# Side-chain changes in a nanobody designed against an AraC family regulator

The target is an AraC family transcriptional regulator from Bacteroidota.

Target sequence: MAYSKADELFLEKLQDTINQNISNQDLDVEHLAEKMNMSRPTLYRKIKSISNLSPNELINLARLKKAAELLNEGLLKIYEISEMVGYSSQSHFGRNFAKQFGMSPTDYLNSRNTEKK

Starting nanobody, numbered sequentially along the chain: QVQLQESGGGLVQAGGSLRLSCAASGTFFLINAMGWYRQAPGKEREFVAAINEIGVTKYADSVKGRFTISRDNAKNTVYLQMNSLKPEDTAVYYCAVNPFGRLDTSEYVYWGQGTQVTVSS

Predicted structure:
């Protein structure tokens, strides 16, 4: 239903924690739960109730959203961005980005450069 | 928690135009997908248009070519420019937001209060 103040503080800390560790390819639910000072089942329940996502899905979403920000800035190559957001495989990054946003990273970068003229 | 403020509804003659706006605010993640649904009296709520944070759009067939969705990511605001309005466009228009998901209609989580659009002959 509506978020409590405690839920808002949880979400803010969760977002900050994920962003601080976003380049770590080994960031997983166990590490996130430890950093959030809670058990894995508690973390899962809180994330699921707020977002209807699993913790892993939320981490992946945060990585892709950060990648979109970096692509929009237009300063980095796609492979650099994929590494900065924690992907070990450019092809995996590209497929997940396209699934999430409906456009490949390459097409998005090209559309951004054209519009910025 | 996302809060939505809709504006721009009203009464207009057929053939006229209106521009709807919906500002979203919240403290979680960047708003990803934003869109518009409408509900006429006695009908089910139906999809109108949606746009995601990188600008990919989707439209219902009934509004293609007449309506244009756009967004301002800095303001977390979505706009619906409605041109060539017809009496059958008369409905309550609802802003919808999915901070986590895609353009899939099943993923919209937050809804506005609605704004009335009335198109007279």

Every structure and binding outcome described here comes from computational prediction rather than measurement.

1. Phe29Ile, in CDR1, is predicted to leave binding essentially unchanged. Phe29 rests against the target's Gln15 and Leu58, whereas Ile29, in a shifted pose, makes a backbone hydrogen bond to Gln15. The binder's Leu30 takes over the contact with Leu58, which may compensate for the missing ring. The starting design remains the baseline.

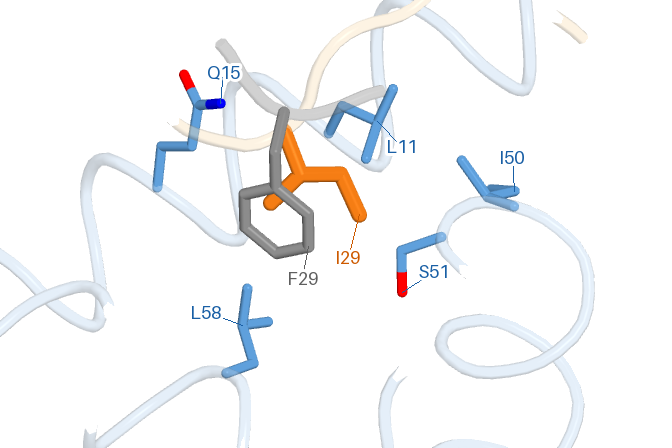
Phe29Ile near target Leu11, Gln15 and Leu58, with the old binder laid onto the new pose, the old side chain in gray, the new one in orange and target residues in blue. Here and below, any dashes link polar atoms that lie close in one sampled model; some don't hold up in repeat predictions, and the text doesn't count them.

2. Ile54Gly, in CDR2, is predicted to weaken binding severely. Ile54 sits among the target's Phe97, Phe101, Met103 and Tyr108, and the mutant cannot be placed reliably on the target. Glycine has no side chain to bury, so it probably leaves this hydrophobic patch unfilled, and it may also loosen the loop.

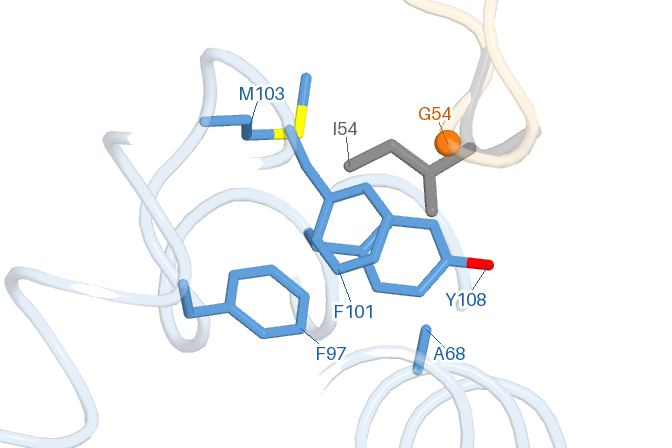
Ile54Gly laid onto the earlier pose, among target Phe97, Phe101, Met103 and Tyr108.

3. The CDR1 change Asn32Ala is predicted to impair binding greatly. Asn32 only grazes the target's Lys65, Gln100 and Phe101, yet with alanine no dependable complex emerges. Such light contacts do not explain the size of the loss, although the amide may help to hold the loop in shape.

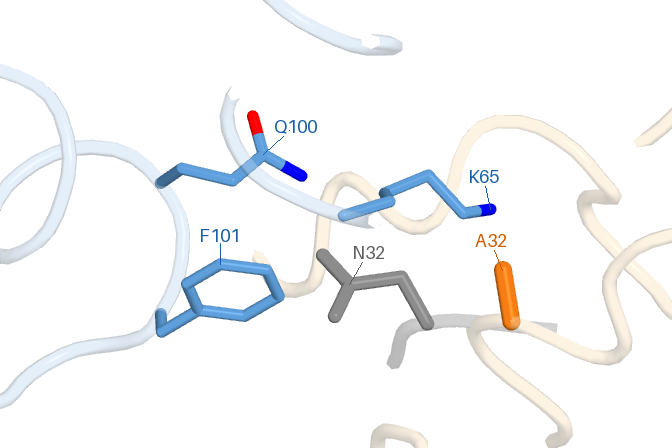
Asn32Ala beside target Lys65, Gln100 and Phe101.

4. Ile54Tyr is predicted to diminish binding sharply. Isoleucine fits against the target's aromatic residues and Met103, but tyrosine leaves the binder without a well-defined pose. Since glycine fares similarly, the patch appears to need a nonpolar side chain of intermediate size, and Ile54 is kept.

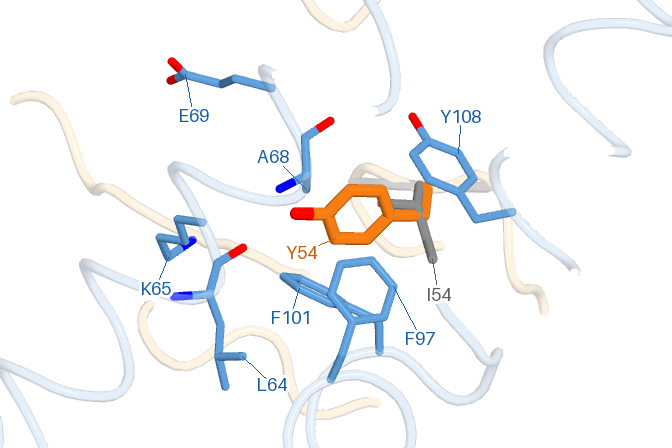
Ile54Tyr laid onto the earlier pose, near target Lys65, Ala68, Phe97, Phe101 and Tyr108.

5. Phe28Leu, in CDR1, is predicted to improve binding and becomes the baseline. Phe28 lies against the target's Leu11, while Leu28 has no persistent partner. The pose shifts so that binder Thr27 meets Leu11, binder Leu30 meets target Ser51, and binder Gln1 trades its packing with target Glu8 for Ile50. The benefit seems to come from this resettling of the neighbors.

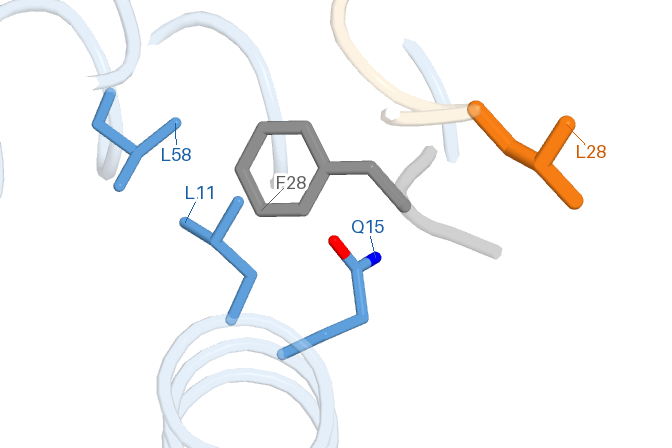
Phe28Leu with target Leu11, Gln15 and Leu58.

6. In CDR2, Glu53Ala is predicted to weaken binding drastically. In the baseline, Glu53 leans on the target's Phe101, and in the starting design it also forms a salt bridge with target Lys65. The mutant has no credible bound arrangement, perhaps because alanine is too short to cover the ring and offers no charge to the lysine.

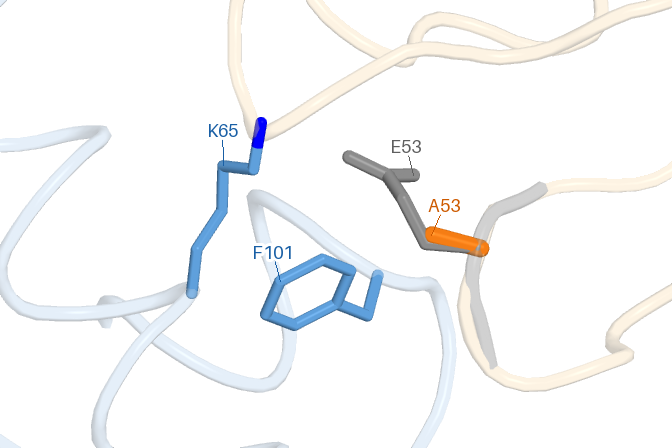
Glu53Ala laid onto the earlier pose, beside target Lys65 and Phe101.

7. Asn52Ala, also in CDR2, is predicted to impair binding severely. Asn52 hydrogen-bonds to the backbone of the target's Phe101, which a methyl side chain cannot do, and the mutant's placement becomes uncertain. Because a bond to the main chain demands precise geometry, this one plausibly positions the loop against the hydrophobic patch.

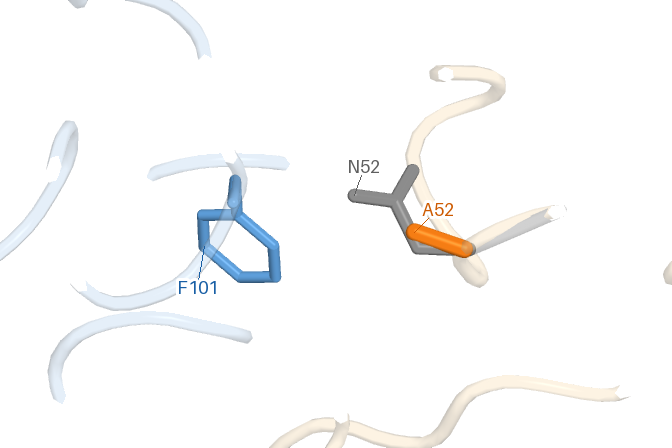
Asn52Ala laid onto the earlier pose, next to target Phe101.

8. The CDR3 change Pro99Tyr is predicted to diminish binding. Pro99 only brushes the target's Ser51 and Leu61, whereas Tyr99 packs against and hydrogen-bonds to target Tyr3. The pose moves, restoring the salt bridge from binder Glu53 to target Lys65, but binder Phe29 loses its contact with target Leu58 and its backbone bond to Lys65. These losses, or the loss of proline's rigidity, may outweigh the gains.

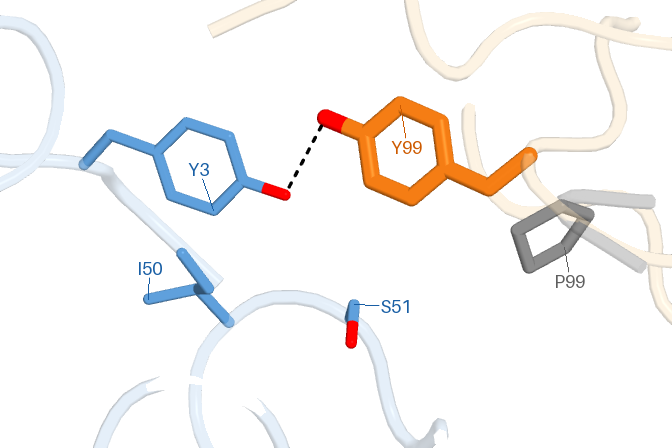
Pro99Tyr with target Tyr3, Ile50 and Ser51.

9. Phe100Lys, in CDR3, is predicted to strengthen binding and joins Phe28Leu in the baseline. Phe100 lies against the target's Leu53 and Glu57, with a backbone hydrogen bond to target Gln100. Lysine preserves that bond and the Leu53 contact while forming a salt bridge with Glu57. Its hydrocarbon stem and charged tip appear to suit this partly nonpolar, partly acidic surface, despite the nearby positive charge of target Lys48.

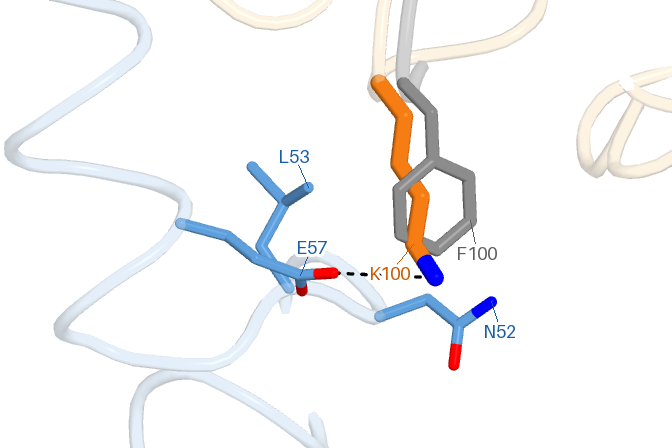
Phe100Lys beside target Asn52, Leu53 and Glu57.

10. With Leu30Val, in CDR1, predicted binding stays about the same, and the baseline keeps leucine. Both side chains touch the target's Ser51, so a shorter aliphatic group seems adequate. Binder Asn32 stops packing against target Lys65, and binder Tyr110 loses its hydrogen bond to the backbone of target Ile50, without evident cost.

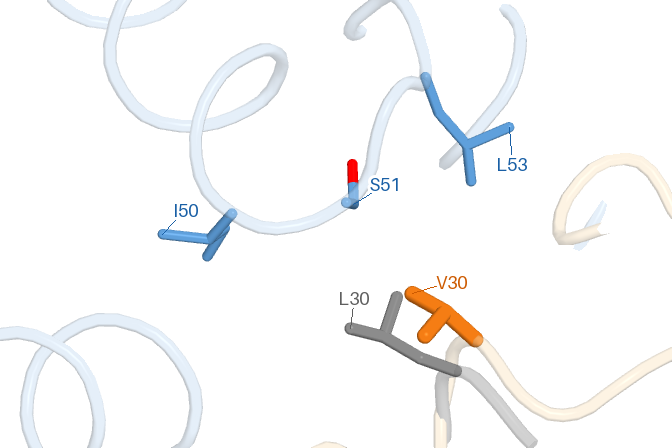
Leu30Val near target Ile50, Ser51 and Leu53.

11. Leu30Asn is predicted to weaken binding. The contact with target Ser51 gives way to a backbone hydrogen bond to target Lys65. Meanwhile, binder Phe29 loses its own backbone bond to that lysine, binder Asn32 no longer packs against it, and binder Ile54 parts from target Met103. Given that valine is tolerated, the polar amide may be what unsettles the loop.

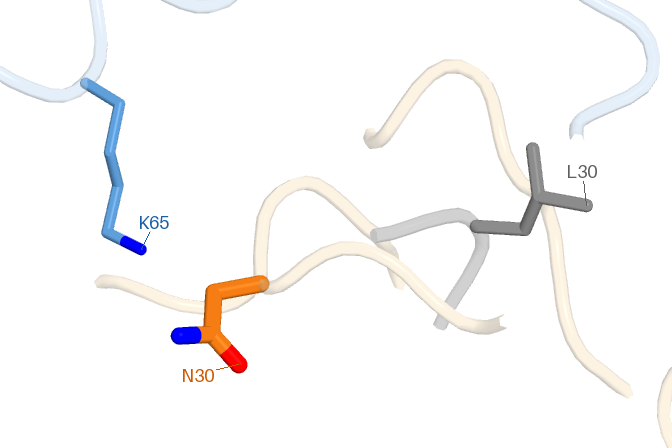
Leu30Asn and target Lys65, with the old binder laid onto the new pose.

12. Ser106Asp, in CDR3, is predicted to have no appreciable effect on binding and is not carried forward. Neither residue engages the target consistently, so the added negative charge presumably has little to attract or repel.

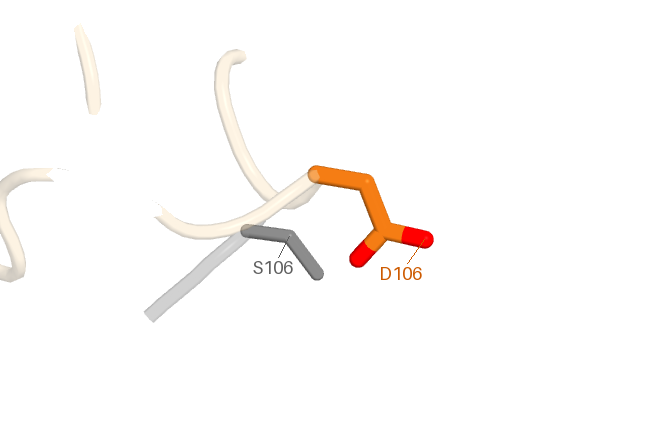
Ser106Asp, with no target residue close enough to be drawn.

13. Tyr108Phe, in the binder's CDR3, is predicted to boost binding and is added to the baseline. Neither ring makes lasting contact with the target, so the contacts do not account for the gain. Removing the hydroxyl might influence how CDR3 settles against the rest of the nanobody.

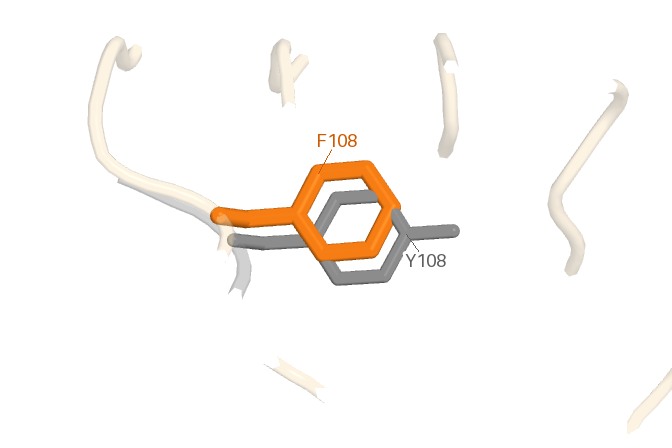
The binder's Tyr108Phe change, with no target residue near enough to be drawn.

14. Asn32Asp is predicted to diminish binding greatly. In the current baseline, Asn32 both packs against and hydrogen-bonds to the target's Lys65. Aspartate might be expected to pair with that lysine, but it disengages, and in the shifted pose binder Glu53 forms the salt bridge. The binder's Thr27 and Phe29 both leave target Leu11, and Phe29 also leaves target Gln15. Together with Asn32Ala, this suggests a need for the neutral amide.

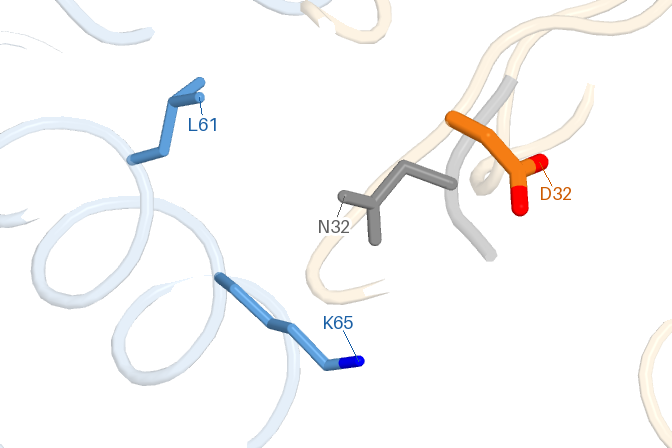
Asn32Asp with target Leu61 and Lys65.

15. Leu30Tyr is predicted to impair binding. Leu30 now only skims the target's Ser51, while Tyr30 spreads over target Leu58, Leu61, Ala62 and Lys65 and makes a backbone hydrogen bond to the lysine. The pose shifts and the binder's Phe29 and Ile31 gain packing, but Phe29 and Asn32 lose their hold on Lys65. As with Leu30Asn, disturbing this arrangement appears to cost more than the new contacts repay.

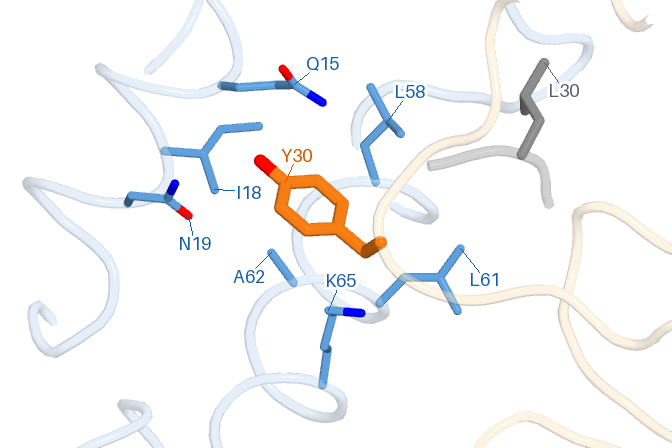
Leu30Tyr near target Leu58, Leu61, Ala62 and Lys65, with the old binder laid onto the new pose.

16. Asn52Tyr is predicted to weaken binding severely. Asn52 bonds to the backbone of target Phe101, whereas the tyrosine mutant yields no trustworthy pose. Tyrosine can form hydrogen bonds, but its hydroxyl lies much farther from the main chain. Read alongside Asn52Ala, the result implies that this site calls for a short polar side chain.

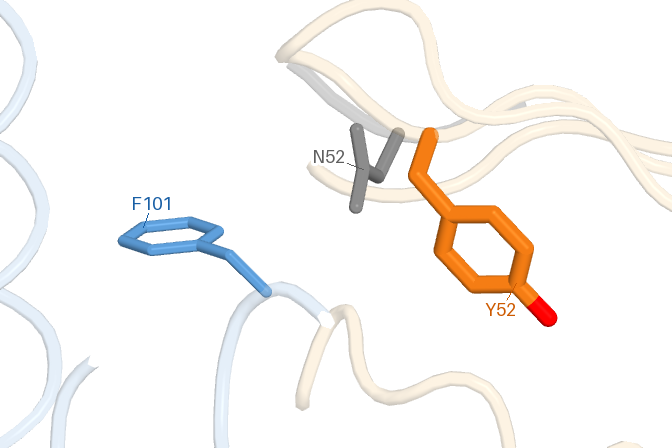
Asn52Tyr beside target Phe101.

The best design overall is Phe28Leu/Phe100Lys/Tyr108Phe, which is predicted to bind far better than the starting nanobody and has a confidently modelled interface.

Final sequence: QVQLQESGGGLVQAGGSLRLSCAASGTLFLINAMGWYRQAPGKEREFVAAINEIGVTKYADSVKGRFTISRDNAKNTVYLQMNSLKPEDTAVYYCAVNPKGRLDTSEFVYWGQGTQVTVSS

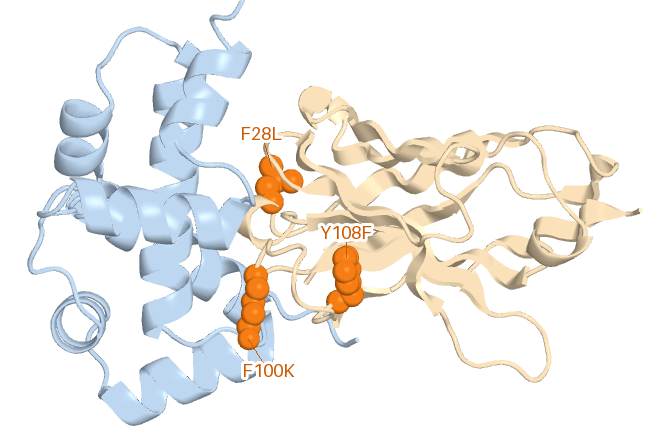
The final complex, with the target in pale blue, the binder in pale orange and the Phe28Leu/Phe100Lys/Tyr108Phe side chains as orange spheres.

Against this target, the predictions favor a binder anchored through CDR2. They call for a short amide at position 52 to bond with the backbone of target Phe101, glutamate at 53 to lie against its ring, and a medium-sized aliphatic residue at 54 to fill the patch formed by target Phe97, Phe101, Met103 and Tyr108. In CDR3, they favor lysine at 100, which spans target Leu53 and Glu57, and phenylalanine at binder position 108, apparently for indirect reasons.

In CDR1, the predictions favor a neutral asparagine at 32 beside target Lys65, a hydrophobic residue at 29 near target Gln15, leucine over phenylalanine at 28, and leucine or valine at 30. They argue against truncating binder positions 32 and 52 to 54, placing tyrosine at 30, 52, 54 or 99, and introducing asparagine at 30 or aspartate at 32. Added contacts appear to be a poor bargain when they displace the binder's Phe29 and Asn32 from target Lys65.